# Reading a minibinder's interface with an Enterococcus toxin

The target is a toxin from Enterococcus, or possibly one domain of it.

Target sequence: MHLNKYWILEEIEKLFVEFGSDAINPYKIIKYSDIDLIETDLGNKTLGQTIHNKRCYVILINQNLSPSMKRFVLWHEIAHVRLHKGICTAAFRANNLSCMIYGIEAEANMFAIEMLTRTIDEQDLSDMSQFQIIEYLGLPHNLEHLVLQH

Starting binder, a 93-residue minibinder: MSEEEEKEQEQREALKSIEKVVNRGSKDKEIKEVFRKLMEAHTKKIFSKDDKEKEEAKEDIKTFLKKLEELVKKIKNKPFKILFKFLKRMFLD

Predicted complex (target, then binder):
Amino acid sequence: MHLNKYWILEEIEKLFVEFGSDAINPYKIIKYSDIDLIETDLGNKTLGQTIHNKRCYVILINQNLSPSMKRFVLWHEIAHVRLHKGICTAAFRANNLSCMIYGIEAEANMFAIEMLTRTIDEQDLSDMSQFQIIEYLGLPHNLEHLVLQH
Amino acid sequence: MSEEEEKEQEQREALKSIEKVVNRGSKDKEIKEVFRKLMEAHTKKIFSKDDKEKEEAKEDIKTFLKKLEELVKKIKNKPFKILFKFLKRMFLD
Repeated sequence: MHLNKYWILEEIEKLFVEFGSDAINPYKIIKYSDIDLIETDLGNKTLGQTIHNKRCYVILINQNLSPSMKRFVLWHEIAHVRLHKGICTAAFRANNLSCMIYGIEAEANMFAIEMLTRTIDEQDLSDMSQFQIIEYLGLPHNLEHLVLQH
Repeated sequence: MSEEEEKEQEQREALKSIEKVVNRGSKDKEIKEVFRKLMEAHTKKIFSKDDKEKEEAKEDIKTFLKKLEELVKKIKNKPFKILFKFLKRMFLD
């Protein structure tokens, strides 16, 4: 059973309505949303985490991530703020990247991949398979099944 | 779980996450020790069955937050300055 991708796409549409073309830049979303961003050493097993109390949010990103992984993890943590408001989410661990097809972590991955996909020129994107999209974004192969249908 | 217990659990989870960052990222033993005492006082505030101990824990939290503020002002560690602002808001409401 596919997760409710309409809910994910609806939230993405709200971002573009709210922020216009700036919505494709995760750093602008973080700034405009009053989210504090900390890039620091989280060890070798943790990619990122969202911390919240009341209405205040801090996103932690592992400083050791490649540029492509950093953008992916930023969107993954932003997804928790946007889709999973008020839920204490676990740290995003490297061993949780594989083969998840439902649940809040899969939703966050789907959200992140879709936001990154929107940075690809439409002419290039129209000819790409899910595998090619993941390769283009510089992401791990096991995430291709989370690419939303175009 | 009551609404108050859910808020206390949320607070405790945030504190645990901050503690991991402080312990991994700080070479300042005094900051680590004051944060450990803050965690201990928070535990007493929530779980003690003695009203006097709970009130002492609330005052200890204020004391340790003030001491952390002084220590964090002296260092060049942007992550800790950001985390302290978040900590302050957590306890001042």

The target's site lies mostly on strands, which carry nonpolar I38, I51, V58 and L60 alongside D36, Q49, H52, N53 and C56. Loops add D41, L42, G43 and C88. The binder meets this surface with helices 1 and 4.

All structures and binding effects here are computed, not measured. Each variant makes one or more swaps in the parent, meaning the best binder so far, and is compared with it.

## Helix 4, helix 1 and the supporting scaffold

Problem: Binder M90, on helix 4, rests against target N53. Is M90F a predicted upgrade?

Solution: No, a downgrade. F90 still meets N53 and adds a backbone hydrogen bond to it, but binder E10 loses its hold on target N53 and the K54 backbone. The rigid ring may disturb this shared corner.

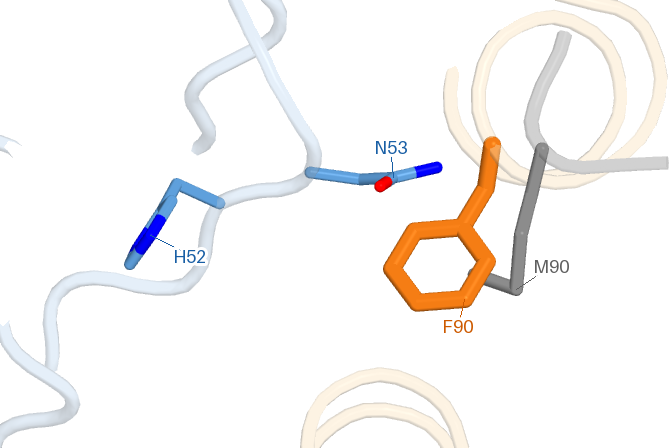
M90F near target H52 and N53, with the old side chain gray, the new one orange and target residues blue. Here and below, any dashes link polar atoms that lie close in one sampled model; the text counts only contacts that most of the models share.

Problem: Binder R24, on helix 1, lies along target D41, L42 and G43. Could you help me understand how R24S affects recognition?

Solution: Predicted recognition suffers. S24 only grazes D41, probably because serine is too short to cover the loop.

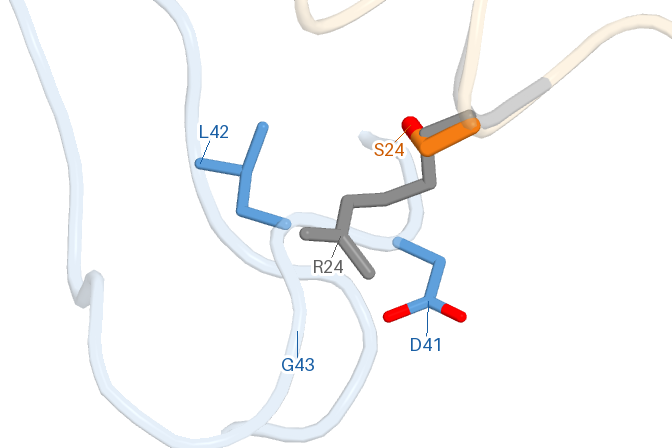
R24S beside target D41, L42 and G43.

Problem: Binder L38, on helix 2, has no lasting contact with the target. Is the L38I variant worse at binding than the parent?

Solution: No, it is predicted to be better, and it becomes the parent. The new isoleucine also stays clear of the target, so contacts do not explain the gain. Its different branching might adjust the binder's own packing.

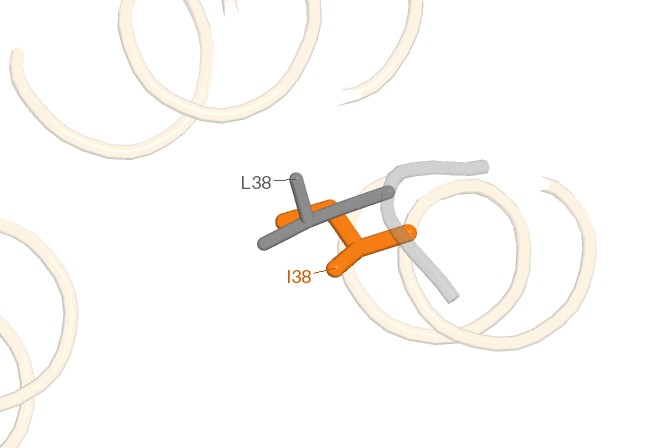
L38I, with no target residue close enough to draw.

## Around target N53 and the D41 loop

Problem: Binder M90 still leans on target N53. Is M90Q an upgrade?

Solution: No, a large predicted downgrade. The complex cannot be modelled reliably, so the new contacts are unknown. Glutamine has similar reach but a polar tip, which may suit this spot less than methionine's greasy one.

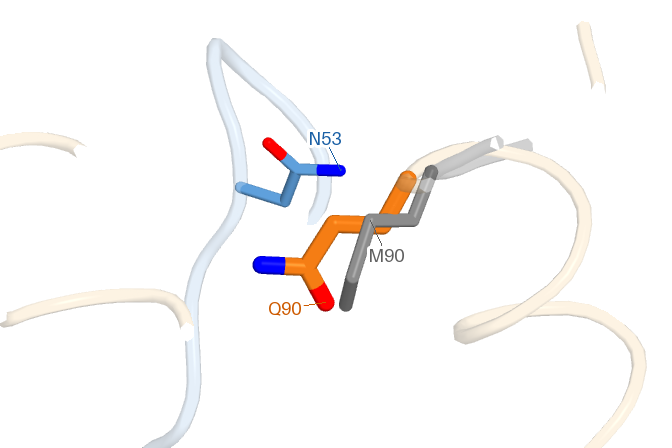
M90Q beside target N53.

Problem: Binder E10, on helix 1, hydrogen-bonds to target H52, N53 and the K54 backbone, and touches C88. What does E10H do to recognition?

Solution: Predicted recognition suffers badly. H10 sits against H52 and C88 without those hydrogen bonds. Their loss need not be the cause, since the ring may simply fit poorly in these surroundings.

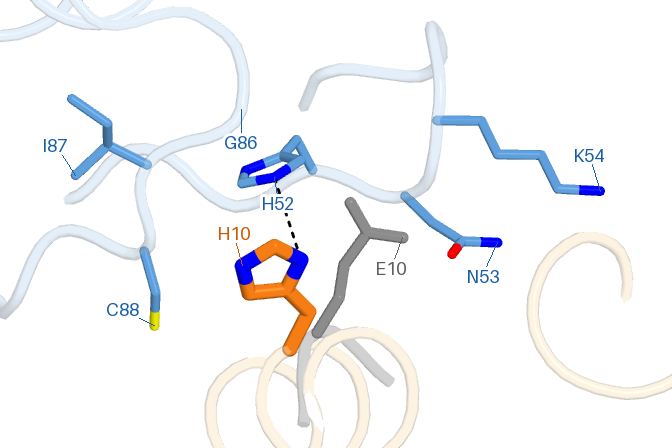
E10H among target H52, N53, K54 and C88.

Problem: With L38I in place, binder M90 contacts target N53. Is the M90F variant worse at binding than this parent?

Solution: Yes, it is predicted to be far worse. F90 keeps the N53 contact and binder F86 gains one with target Y57, but binder E10 again loses N53, along with its packing against target H52. A change on helix 4 seems to unsettle helix 1.

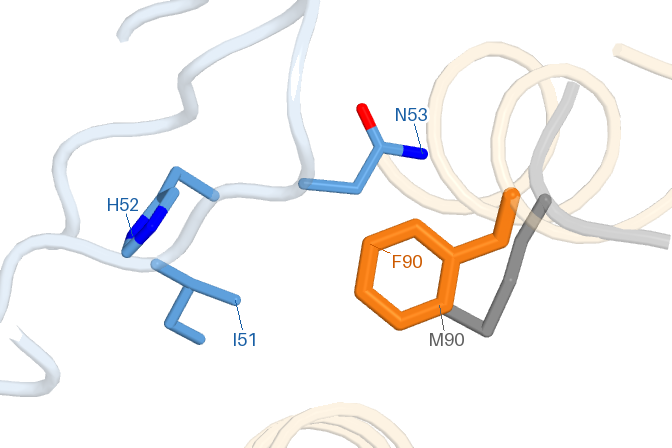
M90F near target I51, H52 and N53.

Problem: Binder R24 spans the target loop from D41 to G43. Is R24Q an upgrade?

Solution: No, a predicted downgrade. Q24 only brushes D41 and G43. Glutamine is longer than serine, but likely still lacks the reach and positive charge that suit this acidic loop.

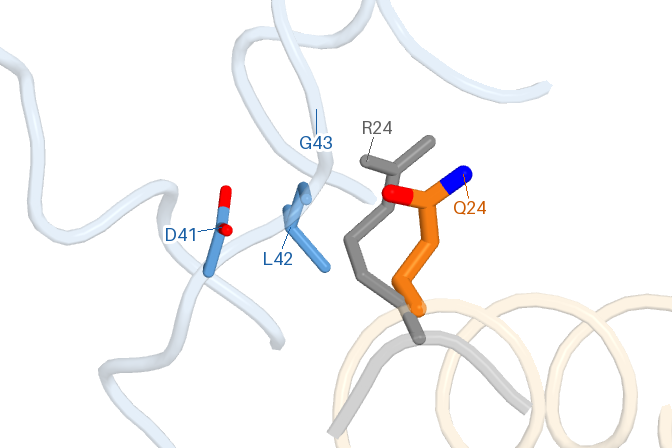
R24Q beside target D41, L42 and G43.

Problem: Binder K20, a turn from R24 on helix 1, makes no consistent target contact. I wonder how K20Y affects recognition.

Solution: Predicted recognition looks essentially the same, and the parent stays. Y20 lies against target L42 and hydrogen-bonds to its backbone, while binder R24 trades packing against target D41 for a salt bridge. Extra contacts do not guarantee a gain.

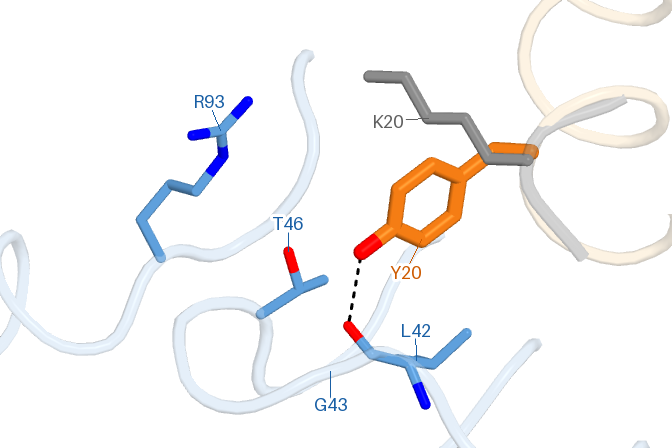
K20Y near target L42, G43, T46 and R93.

Problem: Binder R24 covers target D41, L42 and G43. Is the R24A variant worse at binding than the parent?

Solution: Yes, far worse in the prediction. A24 scarcely reaches D41, and a new contact between binder V21 and target L60 does not compensate. Alanine suits a helix, but its methyl group presumably leaves the loop uncovered.

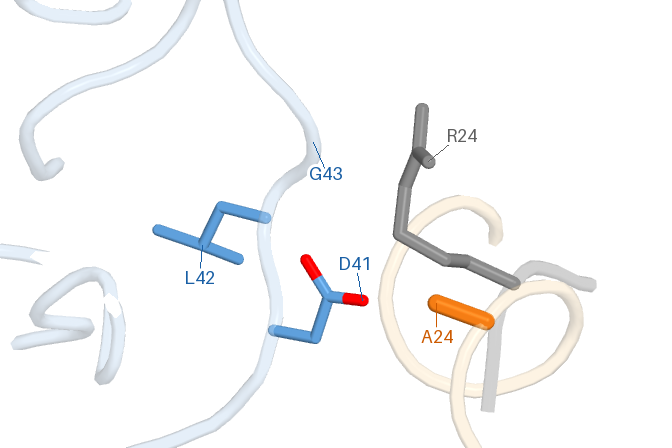
R24A beside target D41, L42 and G43.

## Across the strands and their edges

Problem: Binder R24 meets the target's D41 loop, binder P79 on helix 4 touches target I38, and the binder's terminal D93 forms a salt bridge with target K54. Is R24I+P79E+D93N an upgrade?

Solution: No, a large predicted downgrade, with no dependable model of the complex. The swaps remove the arginine, put a charge by a nonpolar residue and neutralise a salt-bridge partner. Any could hurt, and their effects cannot be separated.

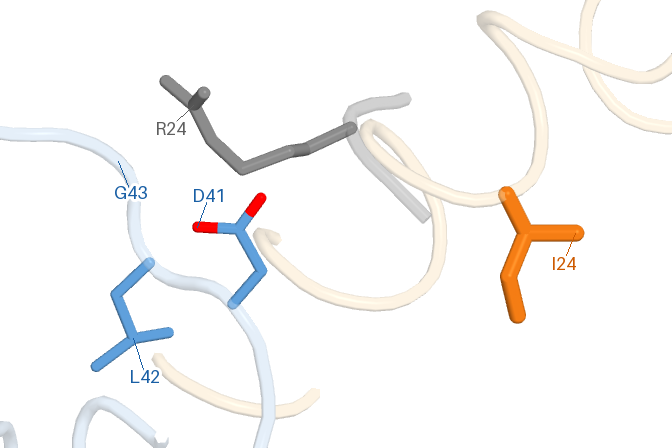
R24I laid onto the parent's pose, beside target D41, L42 and G43.

Problem: Binder E10 touches target C88 and hydrogen-bonds to target H52, N53 and the K54 backbone. How does E10V affect recognition?

Solution: Predicted recognition is about unchanged, so E10 stays. V10 contacts H52 and C88 without hydrogen bonds, and binder R89 loses contact with target C56. Glutamate's bonds therefore look dispensable, which suggests that histidine's earlier trouble lay in its fit.

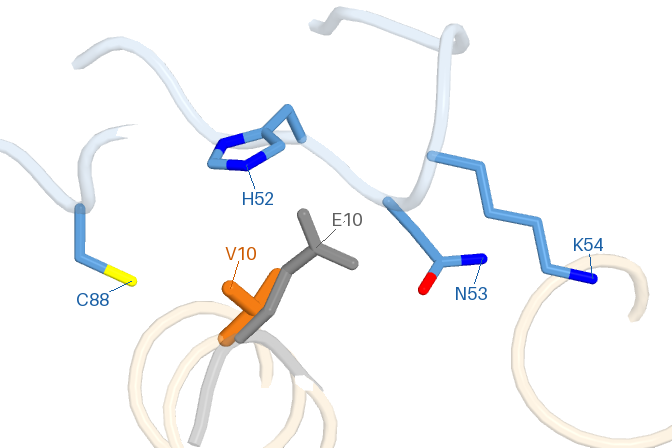
E10V among target H52, N53, K54 and C88.

Problem: Binder L83, on helix 4, sits against target I38. Is the L83E variant worse at binding than the parent?

Solution: Yes, it is predicted to be far worse, and no trustworthy binding arrangement emerges. Burying a carboxylate against a nonpolar patch means stripping away its water, a plausible reason for the drop.

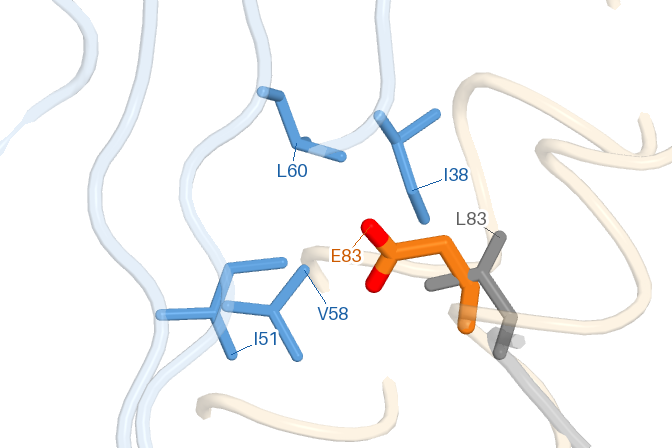
L83E laid onto the parent's pose, near target I38, I51, V58 and L60.

Problem: Binder S17, midway along helix 1, contacts target I51. Is S17T an upgrade?

Solution: Yes, a predicted upgrade, and it joins L38I in the parent. T17 nestles against both Q49 and I51 of the target, and binder I18 now reaches I51 too. Threonine keeps a hydroxyl and adds a methyl, which probably fills space where polar and nonpolar surfaces meet.

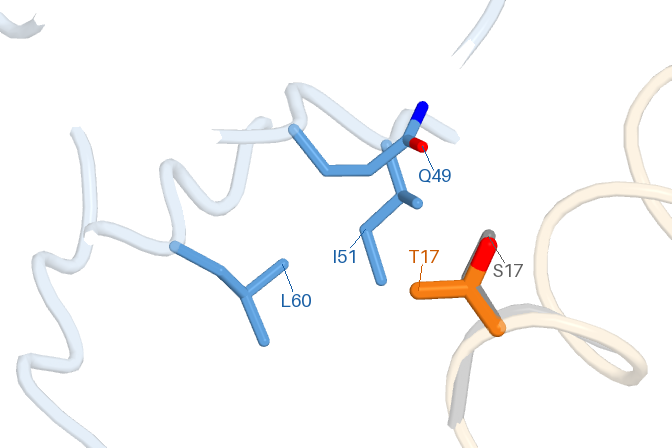
S17T near target Q49, I51 and L60.

Problem: In this new parent, binder R24 still lines target D41, L42 and G43. Could you help me see what R24S does to recognition here?

Solution: Predicted recognition suffers severely. S24 again makes only a glancing contact with D41. The closer fit at binder position 17 apparently cannot stand in for covering the loop.

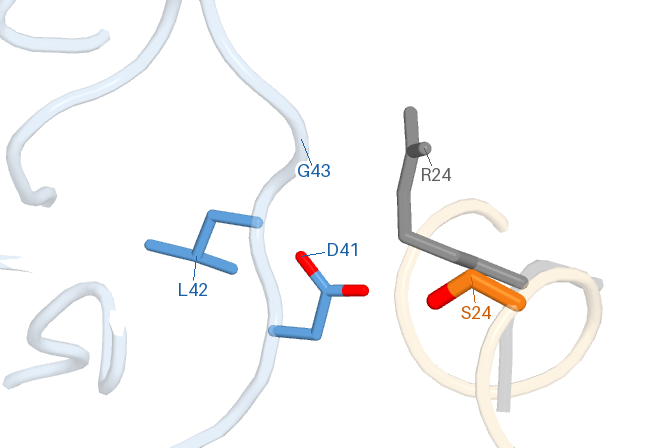
R24S beside target D41, L42 and G43.

Problem: Binder M90 abuts target N53. With T17 present, is the M90Q variant worse at binding than the parent?

Solution: Yes, it is predicted to be worse. Q90 hardly meets N53, binder E10 loses target N53 and C88, and binder K20 comes near the like-charged target R93. Binder V21 and I82 gain contacts with target T40 and V58 respectively, suggesting a slight shift in how the binder sits.

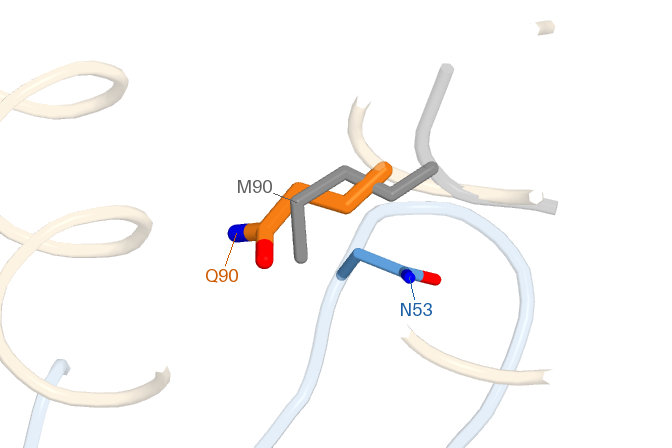
M90Q beside target N53.

## Target H52, L42 and I38

Problem: Binder E10 bonds to target H52, N53 and the K54 backbone. Binder A14, a turn along, touches target I51, while binder K45 on helix 2 has no regular target contact. Is E10H+A14N+K45I an upgrade?

Solution: Yes, a predicted upgrade, and all three swaps enter the parent. H10 and N14 both hydrogen-bond to the target's H52 backbone, and H10 also lies against H52 and C88. Binder I45 stays away from the target, and binder F86 loses target C56.

E10H alone fared badly in an earlier parent, so context matters. N14 may help seat the ring at the strand's edge, but no single swap can claim the gain.

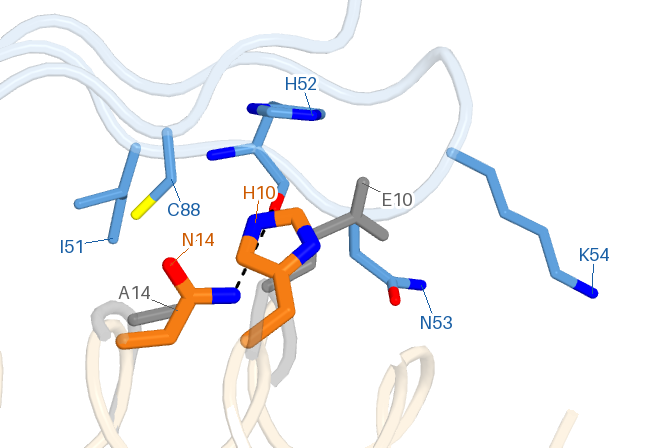
E10H+A14N near target I51, H52, N53, K54 and C88.

Problem: Binder V21, on helix 1, lightly brushes target T40, L42 and L60. Binder P79 contacts target I38, and binder M90 contacts target N53. I wonder what V21Y+P79A+M90I does to recognition.

Solution: Predicted recognition suffers greatly. Y21 presses against L42 and L60 and hydrogen-bonds to target Q49, while A79 and I90 keep the old partners. However, binder E13 loses target C88, binder T17 its packing against Q49, and binder R24 its contact with target G43. Tyrosine might wedge helix 1 outward, though the other swaps could also be responsible.

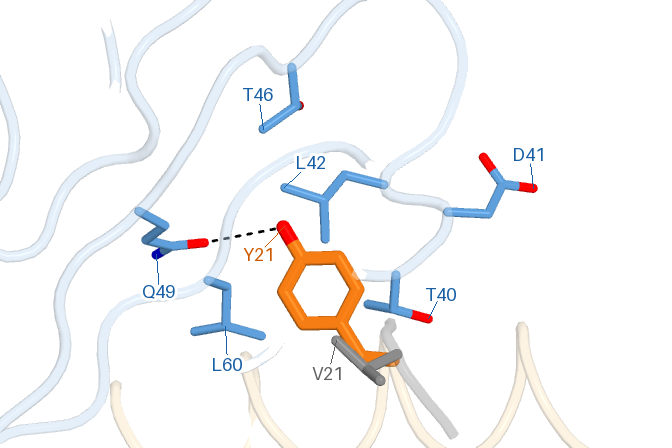
V21Y near target T40, L42, Q49 and L60.

Problem: Binder R24 lies along the target's D41 loop, binder A57 on helix 3 has no persistent target contact, and binder P79 meets target I38. Is the R24S+A57L+P79N variant worse at binding than the parent?

Solution: Yes, it is predicted to be worse. S24 only skims D41, and L57 stays off the target. N79 keeps I38 and hydrogen-bonds to the target's E39 backbone. Binder T17 gains target L60 and binder V21 gains target T40, while binder E13 loses target C88. R24S is the likeliest cause, given its showing alone, but the other swaps remain untested separately.

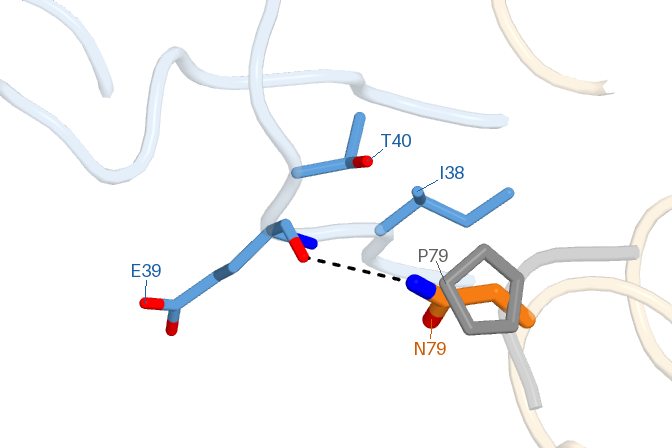
P79N near target I38, E39 and T40.

## What this target wants

The best design carries L38I, S17T and E10H+A14N+K45I. It is predicted to bind far better than the starting binder, and its interface is modelled with confidence.

Final sequence: MSEEEEKEQHQRENLKTIEKVVNRGSKDKEIKEVFRKIMEAHTKIIFSKDDKEKEEAKEDIKTFLKKLEELVKKIKNKPFKILFKFLKRMFLD

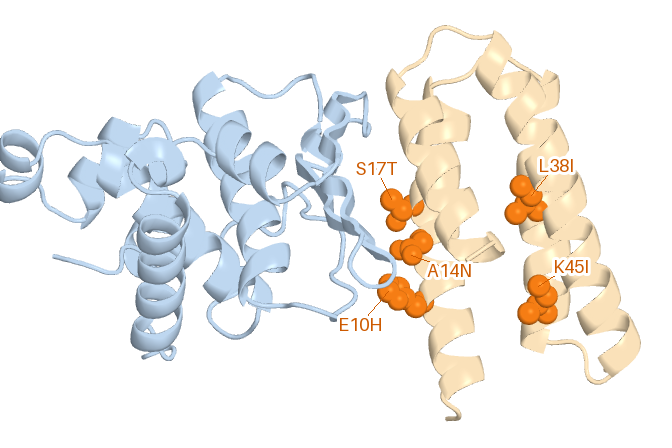
The final complex, with the target pale blue, the binder pale orange and side chains that differ from the start as orange spheres.

On helix 1, the predictions favor a long, positive arginine at position 24, covering target D41, L42 and G43. Serine, glutamine and alanine all fall short there. They favor threonine over serine at 17, where it hydrogen-bonds to target Q49 and shares target I51 with binder I18. Binder H10 and N14 bond to the target's H52 backbone, with binder E13 against target C88. This pair is favored only as tested, together with I45, and histidine at 10 alone is best avoided.

On helix 4, the predictions favor keeping a nonpolar face. Binder P79, I82 and L83 surround target I38, and glutamate at 83 is strongly disfavored. Binder F86, never swapped, spreads across target I51, H52, N53 and V58, while binder R89 meets target C56. At 90, flexible methionine against target N53 is preferred to phenylalanine or glutamine.

Away from the target, the predictions favor isoleucine over leucine at binder position 38. They do not reward added contacts as such: tyrosine at 20 brings no gain, and several variants make new contacts yet fare worse while losing existing ones.